Edits to a minibinder against a Hymenobacter STAS/SEC14 domain protein

The target is a STAS/SEC14 domain-containing protein from Hymenobacter.

Target sequence: MASPEITDFLSLTHRPDLGVLVARWQRQPLPDELHQGYWQILEVALAQQCRFWLIDARRRDNANQQNTPWMMETFFPAVGAQLGHSVYVAFLFAPAHLTEIEADTSVPPLTYFDGRPYHVQRFTDEHHAMEWLAACQQAKQVG

Starting binder: NKKSSSERIKDDIIREVRILLIRVKKRGGGGAFKIPDDSEEELRSLTTDELYLLIIRLRVYLARN

Predicted complex (target, then binder):
């Protein structure tokens, strides 16, 4: 891992005890910082072979929906290509931001992810997000 | 004559790619990355996203080999 950079905008912590990679946005990133941060999440996930991610976006200034095309067209396909079929991503949003996402018809519904090698769920409560990730882990271990 | 944030990031990424490529080539793995020439011009022809993905693949290779 490149030791230098990062990271007044993104904190990455692999929790092997929980089987989760925890990524916490510390502030609103600049556009290039956003791309850099998501690529660093993928890099750590590959190095640690971790397919269960918590991404905490509660400290961002907005839901940042203008990055949805990049996430859908570039980032998630790259995740699928590099990690395989079973990546589970729990996004954690401030409640107002989740309301904005749910009201925005330009944001794909969660059923968009059906059948893809990357699965997304949205939460406002970290405990519920971690429960969902744990449930995903148990399902994959059984079969 | 100020570079944009994107241009500054690209300069740093290309520097890192060249370092990583040297390490991979010393281990005999350069052909796996299908980069026939690691010249400055060829690397600059890639987008920043393509360069980030290249860094990721290079680092994963080095960690596993």
């Amino acid at each position: 891992m490149a030791s230098p950079e990062i990271t007044d905008f993104l904190s990455l912590t692999h929790r092997p005890d929980l089987g989760v990679l925890v990524a916490r946005w510390q502030r609103q990133p600049l556009p290039d910082e956003l791309h850099q941060g998501y690529w660093q999440i993928l890099e750590v996930a590959l190095a640690q072979q971790c397919r269960f991610w918590l991404i905490d976006a509660r400290r961002r200034d907005n839901a940042n929906q203008q990055n949805t095309p990049w996430m859908m067209e570039t980032f998630f396909p790259a995740v699928g290509a590099q990690l395989g079929h079973s990546v589970y991503v729990a996004f954690l949003f401030a409640p107002a931001h989740l309301t904005e996402i749910e009201a925005d018809t330009s944001v794909p519904p969660l059923t968009y992810f059906d059948g893809r090698p990357y699965h997304v769920q949205r939460f406002t409560d970290e405990h519920h997000a971690m429960e969902w990730l744990a449930a995903c882990q148990q399902a994959k271990q059984v079969g | 004559n100020k570079k944009s944030s994107s241009e500054r990031i690209k300069d740093d990424i290309i520097r890192e790619v060249r370092i990583l490529l040297i390490r991979v080539k010393k281990r005999g793995g350069g052909g796996a990355f299908k980069i026939p020439d690691d010249s400055e011009e060829e690397l600059r022809s890639l987008t920043t996203d393509e360069l980030y993905l290249l860094i990721i693949r290079l680092r994963v290779y080095l960690a596993r080999n």

All structures here are computed models of binder and target together, and the binding outcomes are predictions drawn from them, not measurements.

The first design changes L to A at position 53, in the binder's third helix. Its predicted hold on the target is far looser than that of the starting binder, which remains the reference, or best design so far. L53 rests against target Q82, whereas the variant cannot be placed reliably. Alanine probably leaves too little side chain to fit this surface.

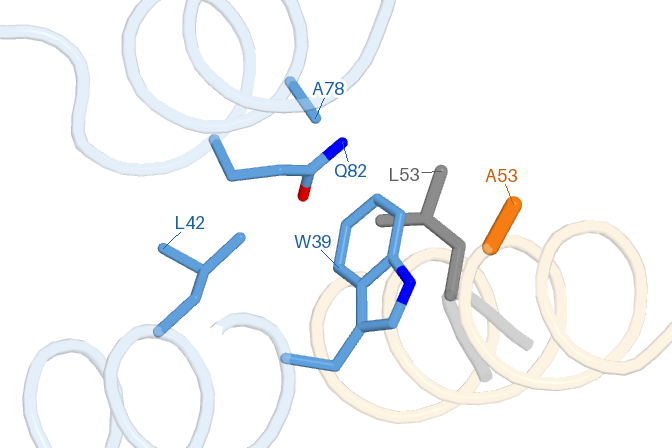
L to A at position 53 near target W39, L42, A78 and Q82, with the old side chain gray, the new one orange and target residues blue. In every panel, a dashed line is a polar contact in that particular model; the text counts only contacts that most of the models share.

When R to Y at position 57 is introduced, one helical turn further on, predicted binding declines. R57 lies against target Q82, and with tyrosine the model finds no dependable arrangement. A rigid ring may suit this polar neighbor less well than flexible arginine.

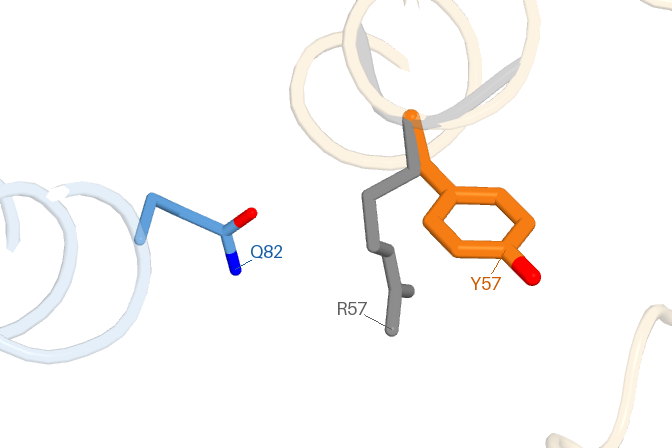
R to Y at position 57 beside target Q82, with the variant laid onto the earlier pose.

Compared with the reference, D to S at position 49 ranks far lower for predicted binding. Early in the third helix, D49 hydrogen bonds to target H35, W39 and W70 and nestles against both tryptophans. The serine variant has no reliable placement, suggesting that a short hydroxyl cannot replace a carboxylate able to accept bonds from several ring NH groups.

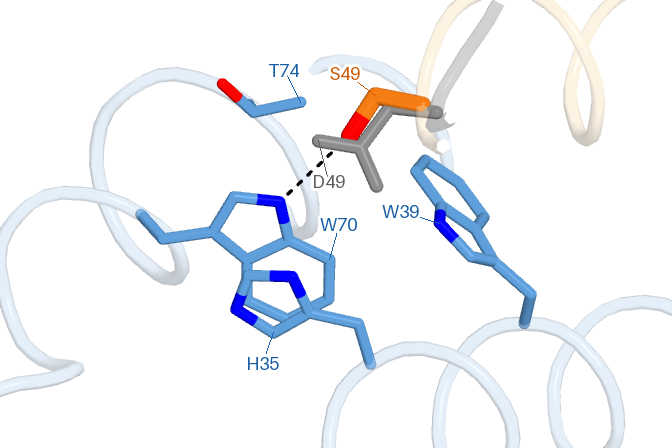
D to S at position 49 among target H35, W39, W70 and T74.

Changing A to L at position 63, near the end of the third helix, gives a tighter predicted hold. Alanine has no lasting contact, while leucine reaches target A47, plausibly covering a little more nonpolar surface. This design becomes the reference.

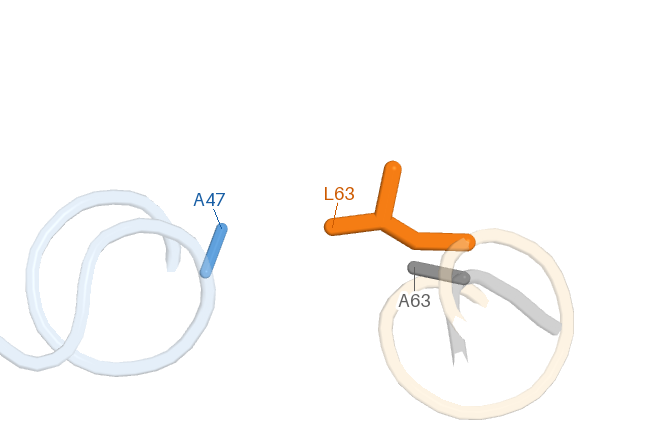
A to L at position 63 beside target A47.

When L to F at position 53 and I to A at position 56 enter the third helix together, predicted binding falls sharply. In the reference, L53 meets target Q82 and I56 meets target W39 and E43. The variant's placement is too uncertain to interpret, and this design alone cannot separate the added bulk at one position from the lost bulk at the other.

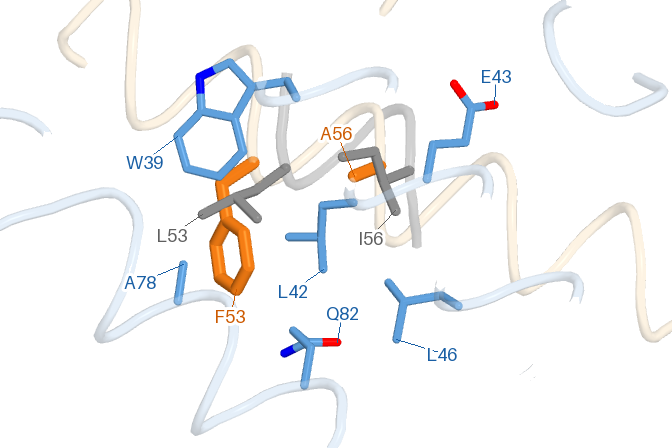
L to F at position 53 and I to A at position 56, near target W39, L42, E43 and Q82.

Against the reference, S to R at position 5, in the first helix, ranks higher for predicted binding. Serine makes no steady contact, but arginine lies along target D32 and forms salt bridges with D32 and E33. A long, positive side chain appears to complement this acidic patch, and the edit is carried forward.

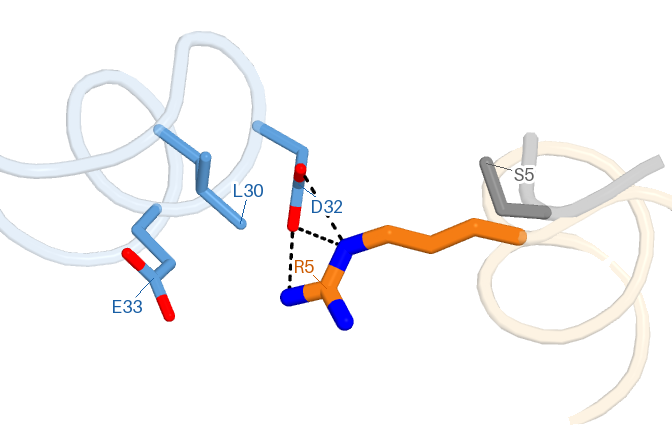
S to R at position 5 near target L30, D32 and E33.

The edit Y to H at position 52, in the third helix, loosens the predicted hold. Both rings sit against target Q36 and W39, so the contact partners do not explain the loss. The smaller, more polar histidine may cover them less effectively.

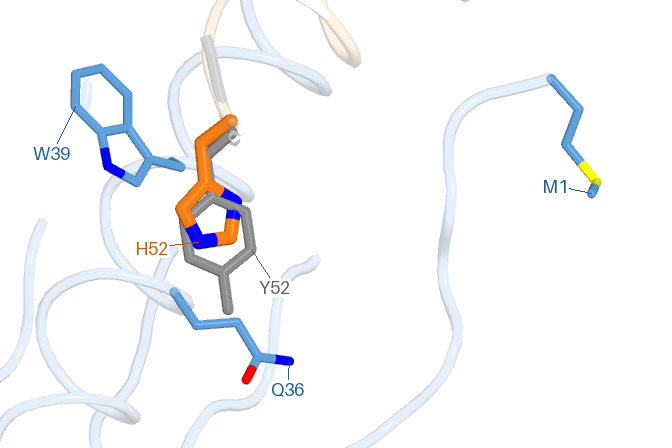
Y to H at position 52 near target M1, Q36 and W39.

With D to L at position 49 and R to N at position 59, both in the third helix, predicted binding declines steeply and the model cannot settle on a complex. Leucine cannot reproduce the hydrogen bonds from D49 to target H35, W39 and W70, and neutral asparagine cannot keep the salt bridge from R59 to target E43. The earlier serine result suggests that losing D49 could be enough, leaving the cost at 59 unknown.

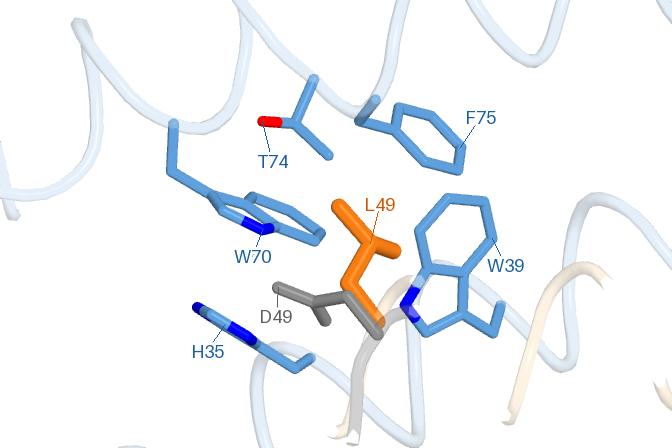
D to L at position 49 near target H35, W39 and W70, with the variant laid onto the earlier pose.

A design combining I to A at position 9 and R to L at position 64 ranks far below the reference in predicted binding. In the first helix, alanine gives up the contact of I9 with target D32. At the end of the third, leucine only grazes target A47, where R64 hydrogen bonds to the backbone of target L46. Binder R5 also loses its close fit against D32 and its bridge to E33, and binder D49 loses its bond to H35 while gaining contact with T74. Either edit could be responsible.

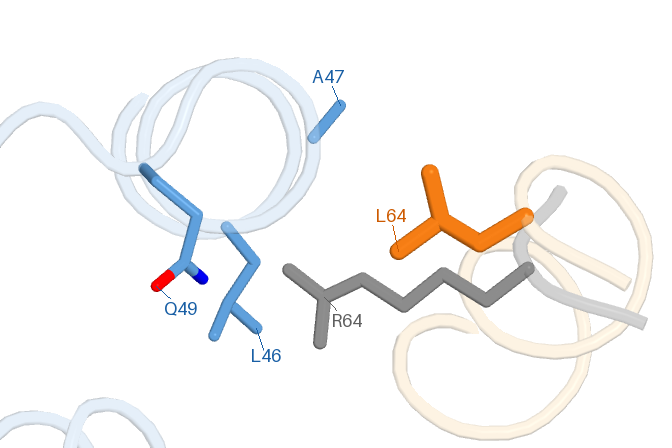
R to L at position 64 near target L46, A47 and Q49.

Changing Y to V at position 52 together with L to M at position 53 makes the predicted hold much looser. Valine keeps the tyrosine's contact with target W39 but not with Q36. Methionine touches target W39, L42 and Q82, where this reference's leucine touches W39 and A78. Binder D49 gains target T74 but loses its bond to H35 and its snug fit against W70, and binder R5 loses the E33 bridge. The pair seems to disturb the neighboring polar contacts, though neither edit is isolated.

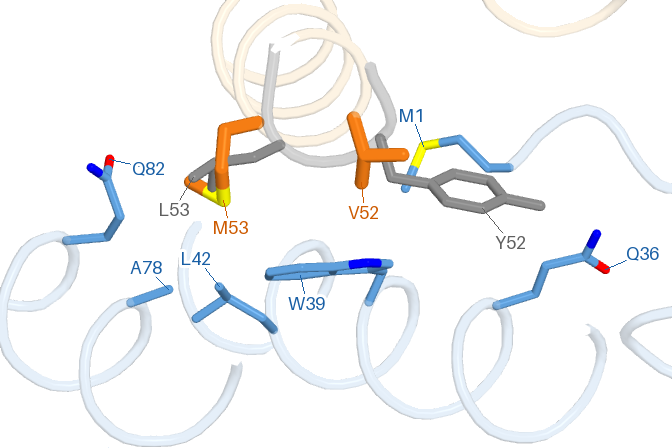
Y to V at position 52 and L to M at position 53, near target Q36, W39, L42, A78 and Q82.

When R to Y at position 5 is introduced, predicted binding declines. Tyrosine still leans on target D32 but cannot form the salt bridges to D32 and E33, which suggests that charge matters here beyond simple contact.

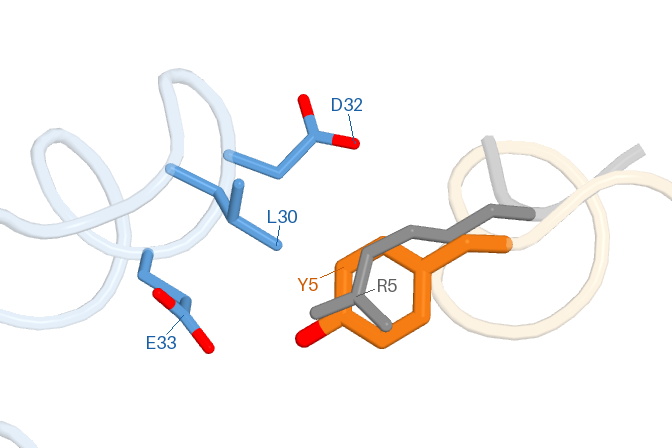
R to Y at position 5 near target L30, D32 and E33.

The R to E variant at position 5 also ranks below the reference in predicted binding. Glutamate forms no stable contact in place of arginine's salt bridges, as expected of a negative side chain facing target D32 and E33.

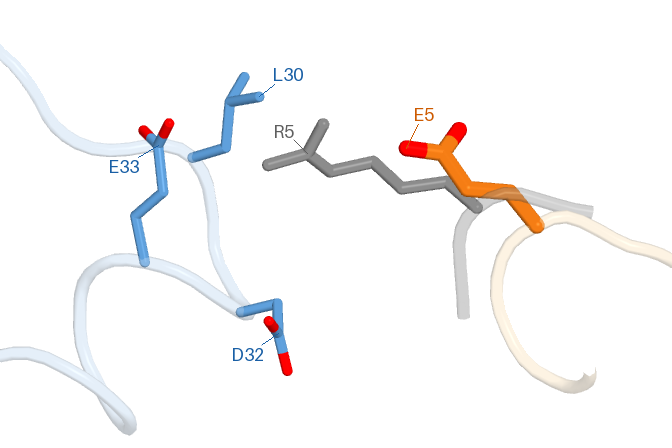
R to E at position 5 near target L30, D32 and E33.

Changing R to K at position 59 leaves the predicted hold about the same. Lysine preserves the salt bridge to target E43 and also lies against that residue, so either positive side chain seems adequate. The reference keeps arginine.

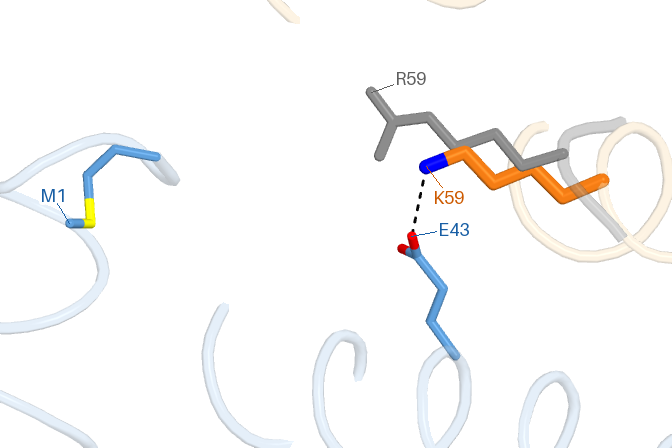
R to K at position 59 near target M1 and E43.

When D to V at position 49 is introduced, predicted binding drops sharply, and the binder has no trustworthy placement. Valine is close to aspartate in size but cannot accept hydrogen bonds from target H35, W39 and W70, again pointing to a need for the carboxylate.

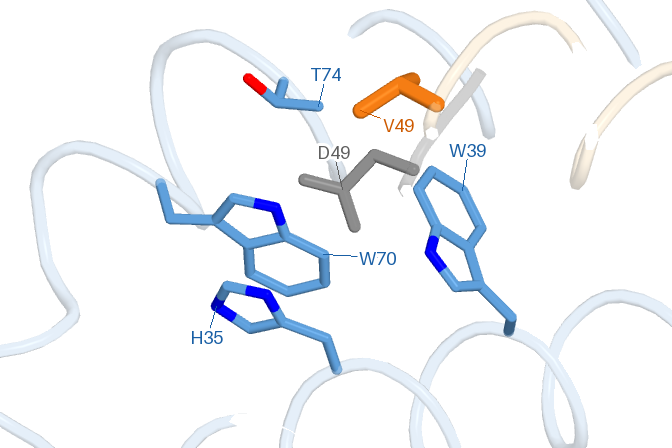
D to V at position 49 among target H35, W39, W70 and T74.

Made alone, I to A at position 56 ranks above the reference in predicted binding and is carried forward. Isoleucine touches target W39, L42 and E43, and alanine only E43. Binder V60 gains contact with target A47, while binder R5 loses its close fit against D32. The smaller side chain may let the helix settle more favorably. The result also implicates phenylalanine at 53 in the earlier paired loss, although the reference has since changed.

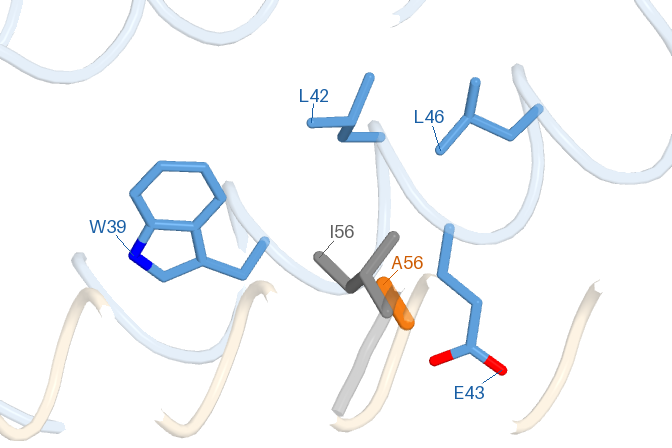
I to A at position 56 near target W39, L42, E43 and L46.

The edit L to K at position 46, in the binder loop before the third helix, makes the predicted hold neither appreciably tighter nor looser. Neither side chain has a steady target contact, which probably explains the indifference. Leucine is retained.

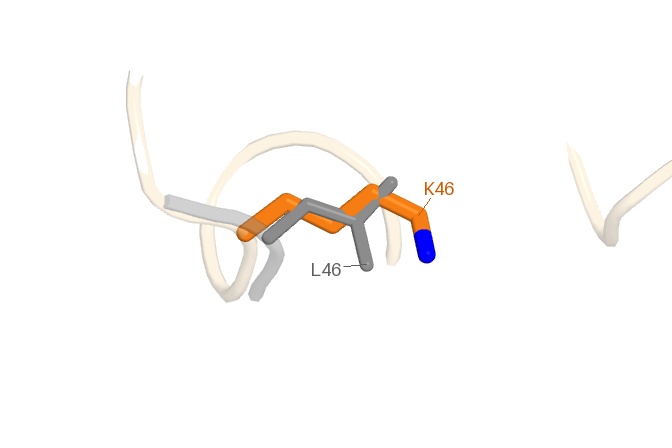
L to K at binder position 46, with no target residue close enough to draw.

With L to I at position 53, predicted binding declines greatly. L53 here rests against target W39 and Q82, but the isoleucine variant cannot be positioned with confidence. The two side chains are isomers, so shape is the likely cause: isoleucine branches nearer the backbone and is also somewhat less favorable in a helix.

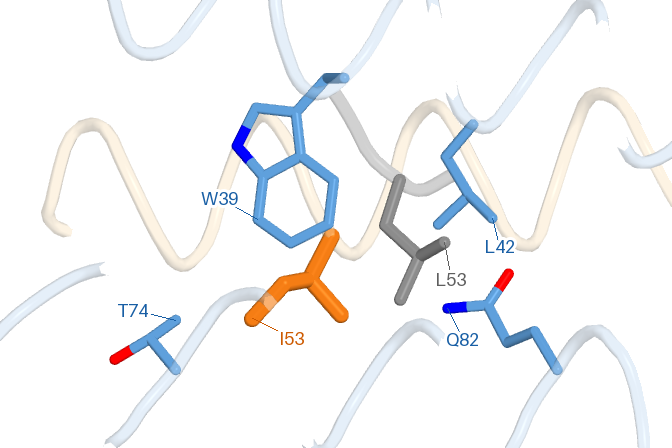
L to I at position 53 near target W39, L42, T74 and Q82.

Set against the reference, I to R at position 55 combined with R to K at position 64 ranks higher for predicted binding, and both third-helix edits are kept. Neither residue at 55 contacts the target steadily. R64 hydrogen bonds to the backbone of target L46 and A47, whereas lysine keeps the L46 bond and lies against A47. Binder R5 regains its fit against target D32, and binder L63 loses contact with A47. These small shifts do not clearly explain the gain, and neither edit can be credited alone.

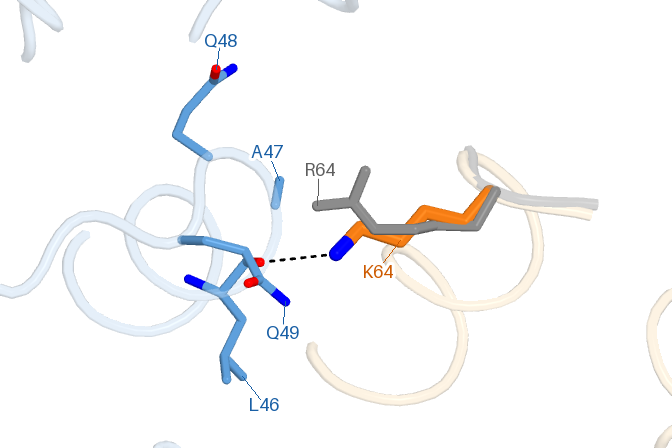
R to K at position 64 near target L46, A47, Q48 and Q49.

Changing D to M at position 49 gives a far looser predicted hold. The hydrogen bonds to target H35, W39 and W70 disappear, and the binder adopts a different pose, with methionine against target W39, L42 and Q82. The aspartate thus appears to help fix the binder's position.

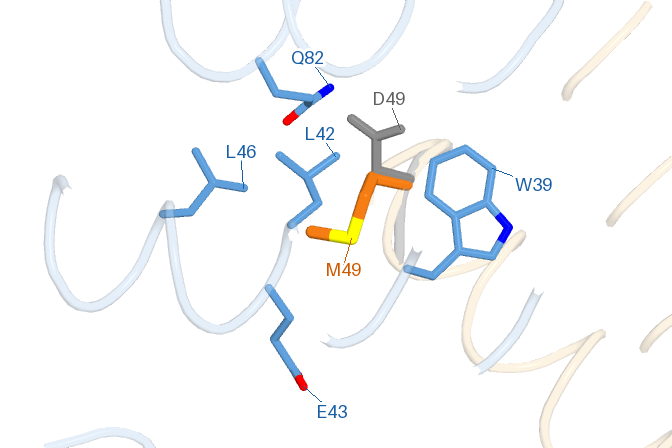
D to M at position 49 near target W39, L42 and Q82, with the old binder laid onto the new pose.

The best design overall carries S to R at position 5, I to R at 55, I to A at 56, A to L at 63 and R to K at 64. Its predicted binding is far better than that of the starting binder, and its interface is modeled with confidence.

Final binder: NKKSRSERIKDDIIREVRILLIRVKKRGGGGAFKIPDDSEEELRSLTTDELYLLRARLRVYLLKN

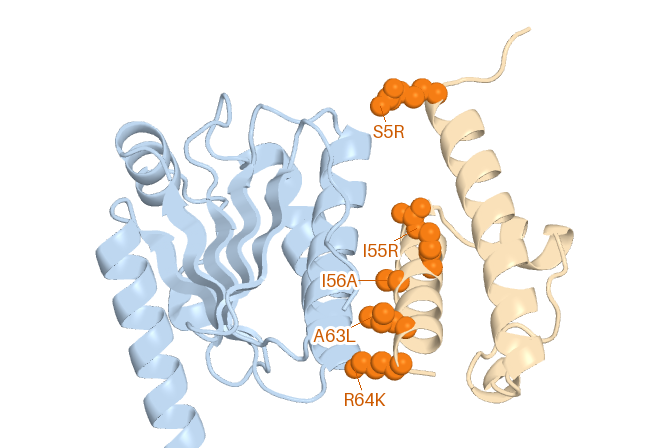
The final complex, with the target pale blue, the binder pale orange and side chains that differ from the start as orange spheres.

The predictions favor a binder whose third helix is anchored by aspartate at 49, bonded to target H35, W39 and W70, and by leucine at 53, against target W39 and Q82. Every design replacing either residue is predicted to bind far worse. Tyrosine is preferred at 52, against target Q36 and W39, and arginine at 57, which hydrogen bonds to target Q82 in the final model. At 56, small alanine is favored over isoleucine.

The target's acidic residues are best met with positive charge: arginine at 5 for D32, and arginine or lysine at 59 for E43, with the final R59 also reaching target E5. Binder I9 adds contact with D32. Around target L46 and A47, the favored design places valine at 60 and a backbone hydrogen bond donor, lysine, at 64. Leucine at 63 helps when introduced, although its contact does not persist. The predictions argue against serine or nonpolar residues at 49, changes of size or branching at 53, histidine at 52, tyrosine at 57, and tyrosine or negative charge at 5.